Substitutions in a minibinder against isopentenyl-diphosphate Delta-isomerase

The target is isopentenyl-diphosphate Delta-isomerase from Pentapetalae: MSALTSSGMCILVDESDRVVGHESKYNCHLWEKILSGNMLHRAFSVFLFNSKYELLLQQRSATKVTFPLVWTNTCCSHPLYRESELIEEDCLGVRNAAQRKLLDELGIPAEDLPVDQFTPLGRMLYKAPSDGKWGEHELDYLLFIVRNVSVHPNPDEVADVKYVNREEMKELLRKADAGEEGLKLSPWFRLVVDNFLFKWWDHFEKGTLKEAADMKTIHKL

The starting 66-residue minibinder is: QRPGYLTKEEQQELIELVEEAKRRGGKTPSQIAGYKEIKDLVKDPDIDEDEKQERLNDVSDKLFFR

Structure prediction before any mutation:
């Protein structure tokens, strides 16, 4: 595959996060290929907080193939198989990809998201079916960033946005569990909430966020 | 087949995803342009295959995938 044809593809990895290839996003998300082959690919999930300790959430647009109209953390996508996004030192490739997609989905300019302001807090490996023939199998980098930004959602990608404080997040969880108003949370966001998010929130409020980081463990969830 | 290339069957499935997205209310100028680009690329008998595949992957990623 030439650099031009592979540079828009997902980065395939093994369960130790070693690069083993590349594959189209289409093939990486076909459930039958996920079940029958190795479609494990690198991904990231951004958790953007403002200085008031509020988390920015997005609702996925109605036209997304997987999880349409579902609420999730700030931004979720994939580093691509290209030089700038393959850099493993300090997770620079993944942080570059996060900066790119925050512009694409939420209209946040790169100058408001200095790459060095993303704090990698962990990695998780998960597999989740969506509806129809689609699913996810990802080695997901969990990135925390604190910035006061202006948000201009791209309606192609994002149906709605909102900031939540800790208590509003707990109420959102209660509503989702109760099935109220058709409210749904993405499976990967739910995994982060159940395992990490409130501990990260505590550390952020105390000014000890980097003490919560564990990039050595890949949490198989 | 070359890694990451969409088969003709997969290209036809992208057309079906376009029609479903339109039924779900996809109507921004950027979405309409992307839907048209997918249809035009799939139907173009003269386009270079490598260029076709690169553009199809790019536009479908932006329209449909995480």
């Amino acid at each position: 595959m030439s650099a031009l044809t592979s540079s828009g593809m997902c980065i395939l990895v093994d369960e130790s996060d070693r690069v083993v290839g590349h594959e189209s996003k289409y093939n990486c998300h076909l459930w039958e290929k996920i079940l029958s082959g190795n479609m494990l690919h690198r991904a990231f999930s951004v958790f953007l907080f403002n200085s008031k300790y509020e988390l920015l959430l997005q609702q996925r647009s109605a036209t997304k193939v997987t999880f349409p109209l579902v609420w999730t953390n700030t931004c979720c996508s994939h580093p691509l198989y290209r030089e700038s996004e393959l850099i493993e030192e300090d997770c620079l490739g993944v942080r570059n990809a996060a900066q790119r997609k925050l512009l694409d989905e939420l209209g946040i300019p790169a100058e408001d998201l200095p790459v060095d302001q993303f704090t990698p807090l962990g990695r998780m490996l998960y597999k989740a079916p969506s509806d129809g023939k689609w699913g996810e199998h990802e080695l997901d980098y969990l990135l925390f960033i604190v910035r006061n930004v202006s948000v201009h959602p791209n309606p192609d990608e994002v149906a709605d946005v909102k900031y939540v404080n800790r208590e509003e997040m707990k109420e959102l969880l209660r509503k989702a569990d109760a099935g109220e108003e058709g409210l749904k949370l993405s499976p990967w966001f739910r995994l982060v909430v159940d395992n990490f998010l409130f501990k990260w929130w505590d550390h952020f409020e105390k000014g000890t966020l980097k003490e919560a980081a564990d990039m050595k463990t890949i949490h198989k969830l | 087949q070359r890694p990451g290339y969409l088969t003709k069957e997969e290209q036809q499935e992208l057309i079906e995803l376009v029609e479903e997205a339109k039924r779900r209310g996809g109507k921004t100028p950027s979405q309409i342009a992307g839907y048209k680009e997918i249809k035009d690329l799939v139907k173009d008998p003269d386009i270079d295959e490598d260029e076709k595949q690169e553009r199809l992957n790019d536009v479908s990623d932006k329209l449909f995938f995480r």

All structures and outcomes here come from computation, and none has been measured.

Following E13D, the binder's predicted affinity increases relative to the starting sequence. In helix 1, E13 forms a salt bridge with target K133 and a hydrogen bond with target Y26. Aspartate, one methylene shorter, keeps only the salt bridge. Binder R24 and R66 also give up some polar contacts, so the contacts do not readily explain the gain. This variant becomes the parent sequence, on which further substitutions are made.

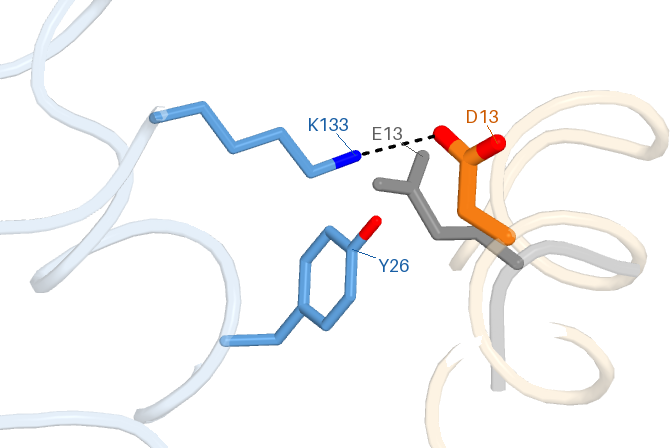
E13D beside target Y26 and K133, with the old side chain in gray, the new one in orange and target residues in blue. The close-ups each come from a single predicted structure, whose polar contacts are dashed; some don't hold up in repeat predictions, and the text doesn't count them.

When E10Q is introduced, the modelled complex is about as tight as before. E10, also in helix 1, rests against target Y26 and pairs with target K33. Glutamine keeps the packing and trades the salt bridge for a hydrogen bond to target N27, which suggests that the charge is dispensable here. The parent sequence keeps E10.

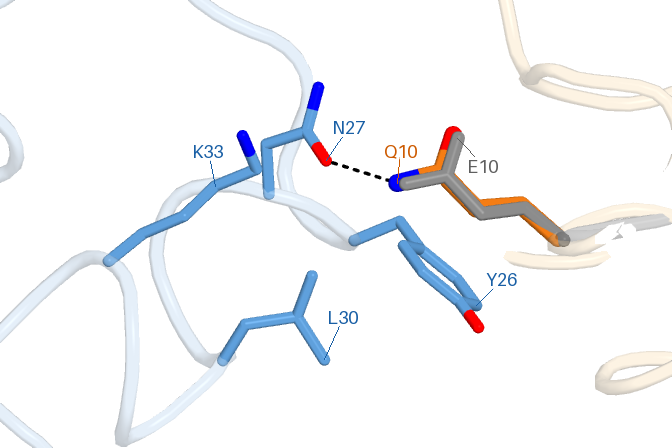
E10Q with target Y26, N27, L30 and K33.

Grafting Y5E onto the parent sequence greatly improves its predicted grip on the target. Y5, in the binder's N-terminal loop, lies against target T5, whereas glutamate only grazes target M1, L4 and N27. The firmer new contacts appear elsewhere: binder R2 and Q53 settle against target L4, and binder E54 hydrogen bonds to the backbone of target T5. Removing the bulky ring may let the target's N-terminal segment fit more closely against the binder. Y5E is carried forward.

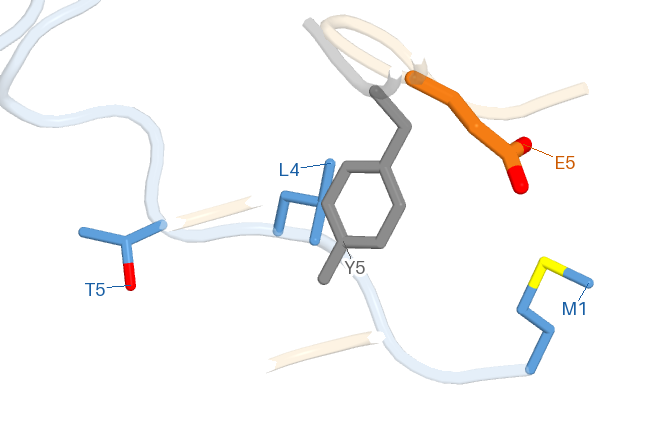
Y5E with target M1, L4 and T5.

With R66D, computed affinity rises above that of the parent sequence. The binder's last residue sits in a pocket of mixed charge. Arginine forms salt bridges with target E136 and E138 but lies close to the positive R60. Aspartate reverses the arrangement, pairing with target R60 and K64 while sitting near the negative E105 and E136. Its backbone keeps the hydrogen bonds to target K25 and H78 and adds one to S77, and elsewhere binder D50 comes to rest on target L4. Engaging the basic side of the pocket appears to be the better trade, and R66D joins the parent sequence.

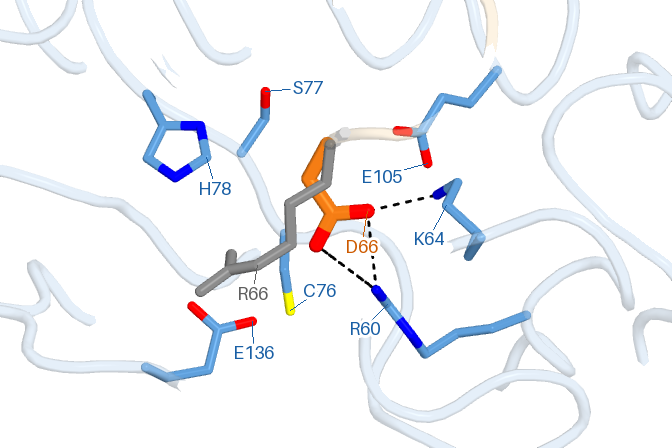
R66D among target R60, K64, C76, S77, H78, E105 and E136.

When D61G is introduced, the complex is predicted to be essentially no different. D61 in helix 3 leans on target K25, which glycine hardly reaches. That side-chain contact seems to contribute little, and the parent sequence stays as it is.

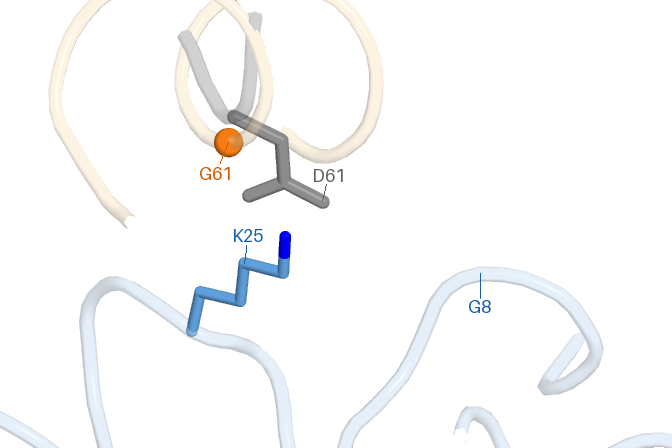
D61G with target G8 and K25.

Putting F64I into the parent sequence sharply loosens its modelled grip. In helix 3, both residues pack against target V65 and share a backbone-to-backbone hydrogen bond with it. The losses are at other positions: binder D66 no longer packs against target C76 or makes its backbone hydrogen bond to S77, and binder D50 stops packing against target L4. Isoleucine branches at the beta carbon and fills space differently from a flat ring, so it may disturb how the neighbouring C-terminus is seated. F64 is retained.

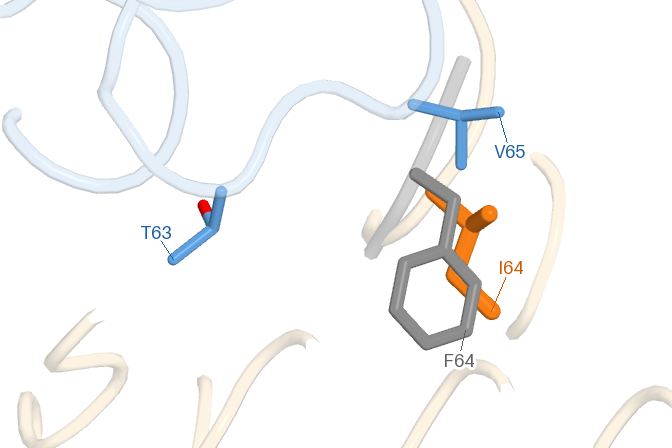
F64I with target T63 and V65.

Predicted affinity following Y35K falls far below that of the parent sequence. Y35 in helix 2 only brushes target T63, and lysine makes no lasting contact with the target. Even so, the hydrogen bonds from binder R2, G4 and Q31 to target S2, E23 and T63, respectively, disappear, while binder D13 and R24 gain others. One possibility is that the tyrosine supports the binder's own fold and so positions distant interface residues. Y35 stays.

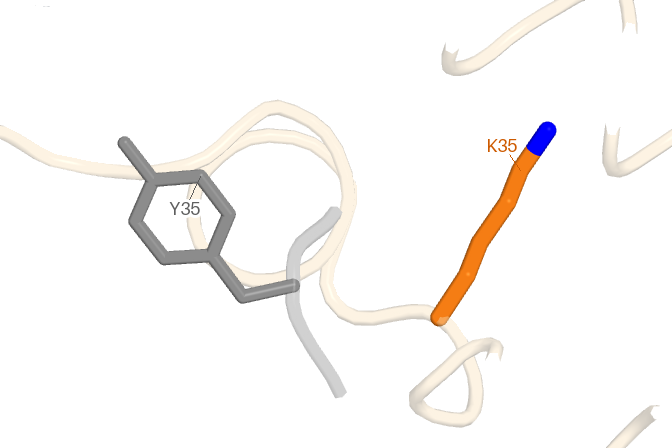
Y35K, with the old binder laid onto the new pose and no target residue near enough to be drawn.

With D61Q in place, the computed complex is about as tight as that of the parent sequence. Glutamine lies against target K25 as aspartate does, although binder D50 loses its packing with target L4. A negative charge at position 61 appears unnecessary despite the nearby lysine. The substitution is not kept.

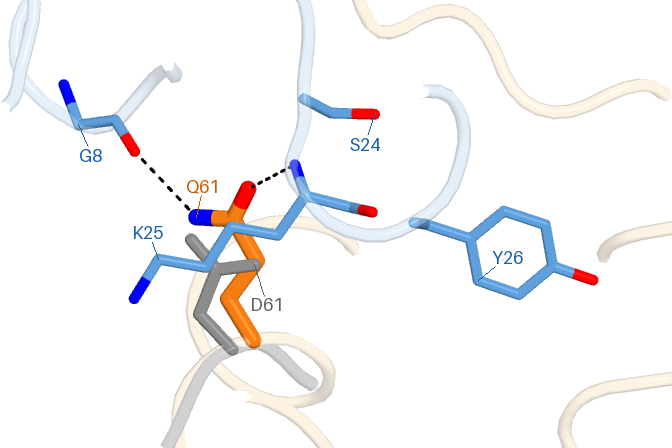
D61Q with target G8, S24, K25 and Y26.

Grafting F65A onto the parent sequence greatly weakens its predicted hold. F65, in the C-terminal loop, nestles among target K25, Y26, H29, V65 and W134, a largely aromatic and aliphatic patch well suited to a phenyl ring. Alanine loses that packing and instead makes backbone hydrogen bonds to target H29 and T66. The binder shifts on the target, with binder L14 leaving target Y26 and binder R2 leaving target S2 and L4. New hydrogen bonds from binder D13 and R24 do not make up the difference. The ring probably anchors the whole arrangement, and F65 is retained.

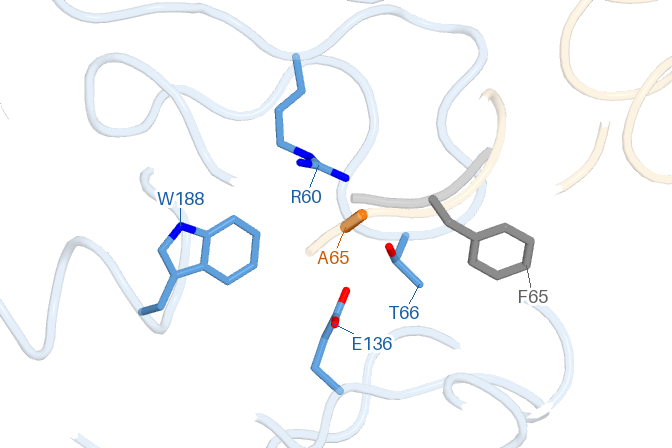
F65A, with the old binder laid onto the new pose and target R60, T66, E136 and W188 drawn.

Following E10Q, now on a parent sequence that carries E5 and D66, predicted affinity is maintained. Glutamine again keeps the contact with target Y26 and loses the salt bridge to K33, this time without a hydrogen bond to N27 in exchange. That strengthens the inference that this salt bridge adds little. E10 remains.

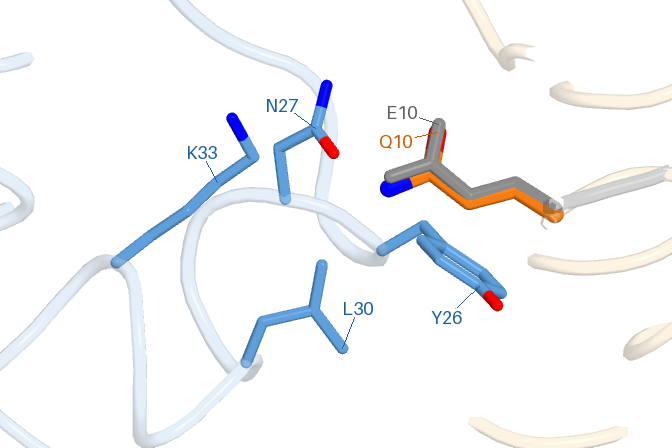
E10Q in the updated parent sequence, with target Y26, N27, L30 and K33.

When D66K is introduced, the modelled complex is much weaker. Lysine keeps the backbone hydrogen bonds to target K25 and S77 and finds a salt bridge with target E157. It gives up aspartate's pairing with target R60 and K64, along with the packing against C76 and the backbone hydrogen bond to H78. A salt bridge to another partner seems a poor replacement for that network, and the parent sequence keeps D66.

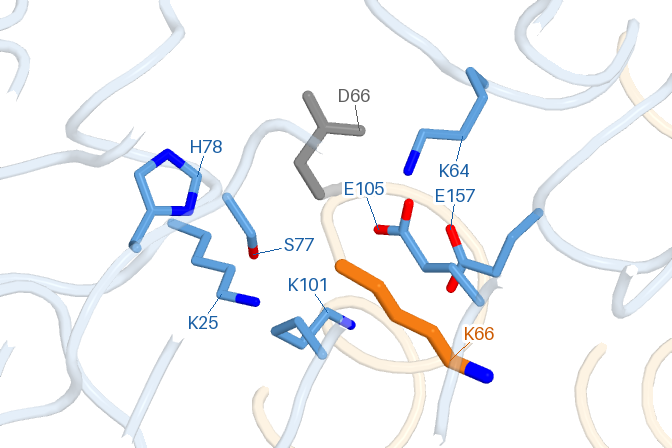
D66K with target K25, K64, S77, H78, K101, E105 and E157.

Adding P3E to the parent sequence loosens its computed grip. P3 in the N-terminal loop sits against target H22. Glutamate preserves that contact and even adds a hydrogen bond to the histidine, but it brings a negative charge close to target E23. Binder G4 loses its backbone hydrogen bond to that residue, and binder R2 and D50 lose their hydrogen bonds to target S2. Charge repulsion, the loss of proline's rigidity, or both may unsettle the loop. P3 stays.

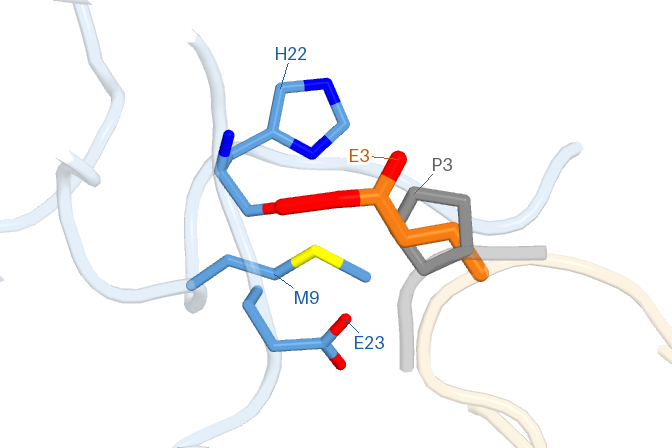
P3E with target M9, H22 and E23.

Affinity following D66L is predicted to decrease relative to the parent sequence. Leucine holds on to the backbone hydrogen bonds with target K25 and S77 and packs against H78, but it cannot form salt bridges with R60 and K64. Nonpolar contact apparently recovers only part of what the carboxylate offers in this charged pocket. The variant is set aside.

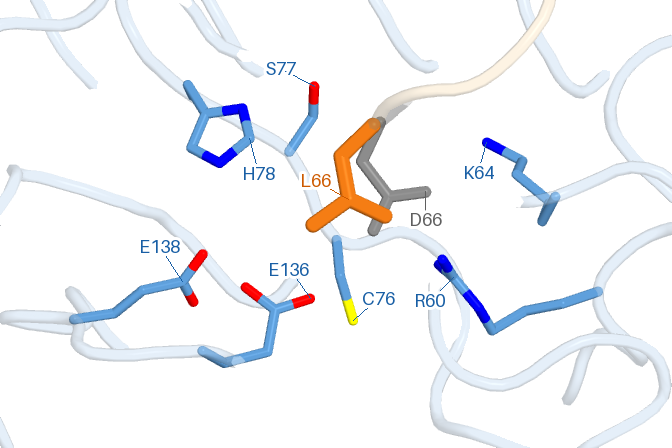
D66L with target R60, K64, C76, S77, H78, E136 and E138.

When D50N is introduced, the predicted complex is neither clearly tighter nor weaker. Aspartate and asparagine at this helix 3 position both hydrogen bond to target S2 and lie against target L4. The two are similar in shape, and neither contact requires a charge, which plausibly explains the tolerance. D50 is kept.

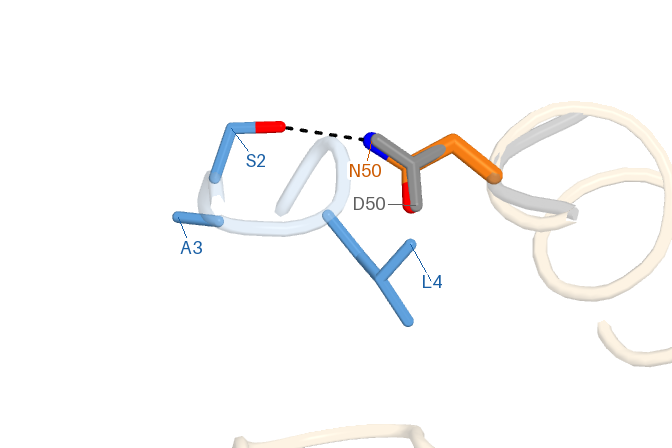
D50N with target S2, A3 and L4.

Grafting D61S onto the parent sequence leaves its expected grip about the same. Serine still contacts target K25, and the packing of binder D50 against target L4 lapses without evident cost. Together with the glycine and glutamine variants, this suggests that position 61 asks little of its side chain. The parent sequence is unchanged.

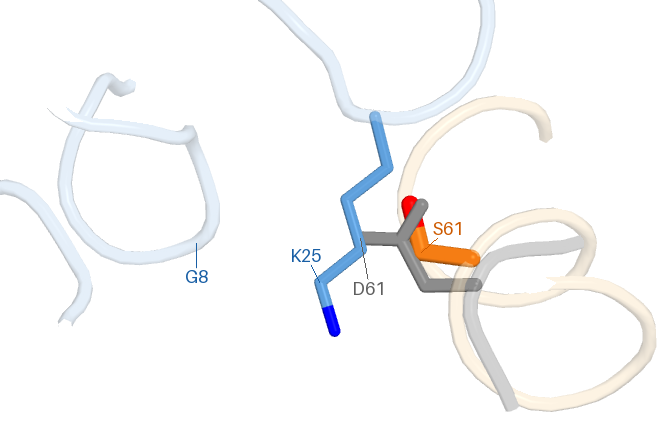
D61S with target G8 and K25.

Following D66H, computed affinity drops far below that of the parent sequence. Histidine keeps the backbone hydrogen bonds to target K25 and S77 and rests against target K64, but the salt bridges are gone, as are the contacts with target C76 and H78. Every alternative to aspartate lacks the pairing with target R60 and K64, which may be why all fare worse. Charge alone does not explain their order, though the milder ones, arginine and leucine, both keep a contact with target H78. D66 stays.

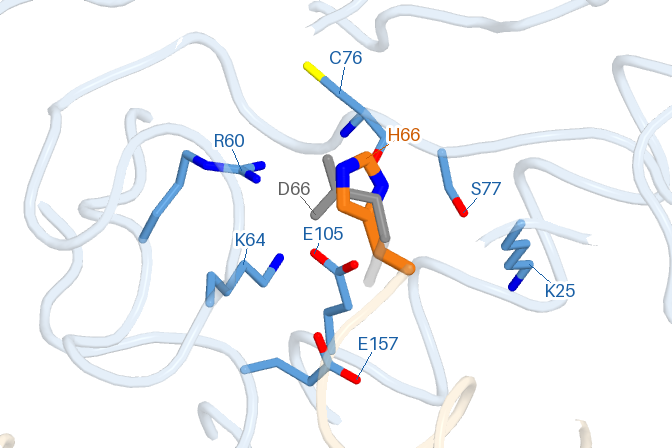
D66H with target K25, R60, K64, C76, S77, E105 and E157.

The best design overall carries E13D, Y5E and R66D. Its interface is modelled with confidence, and it is predicted to bind far better than the starting sequence.

Its sequence is: QRPGELTKEEQQDLIELVEEAKRRGGKTPSQIAGYKEIKDLVKDPDIDEDEKQERLNDVSDKLFFD

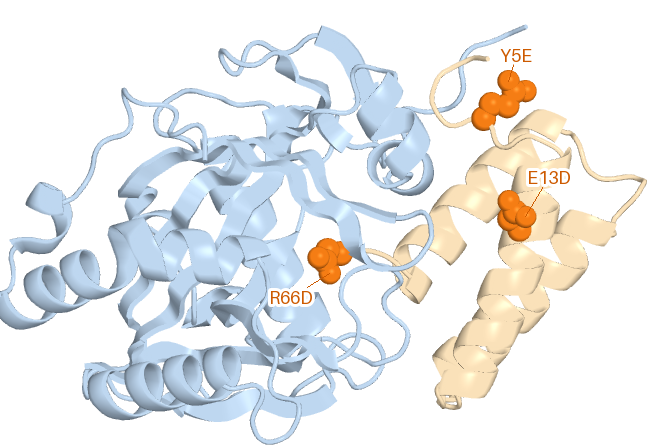
The whole final complex, with the target in pale blue, the binder in pale orange and the side chains changed by Y5E, E13D and R66D as orange spheres.

Against this target, the predictions favor a binder that ends in two aromatic residues and a short acidic one. F64 lies against target V65, F65 fills the patch around target Y26, H29 and W134, and D66 pairs with target R60 and K64 while its backbone hydrogen bonds into the pocket. Isoleucine at 64, alanine at 65, and arginine, lysine, histidine or leucine at 66 are all disfavored.

At the binder's other end, the predictions favor proline at 3 over an acid that would sit near target E23, and glutamate over tyrosine at 5, apparently because this helps binder R2 and helix 3 engage target L4 and T5. Along helix 1, they prefer the shorter aspartate at 13 opposite target K133. Binder L14 and L17 supply nonpolar packing, and binder T28, S30 and Q31 meet target D156 and T63, but no variant tests these positions.

The models also favor keeping tyrosine at binder position 35, so scant contact with the target is no guarantee that a residue can be replaced. There is more freedom at binder positions 10, 50 and 61, where the neutral replacements tried, one at a time, leave predicted binding about the same.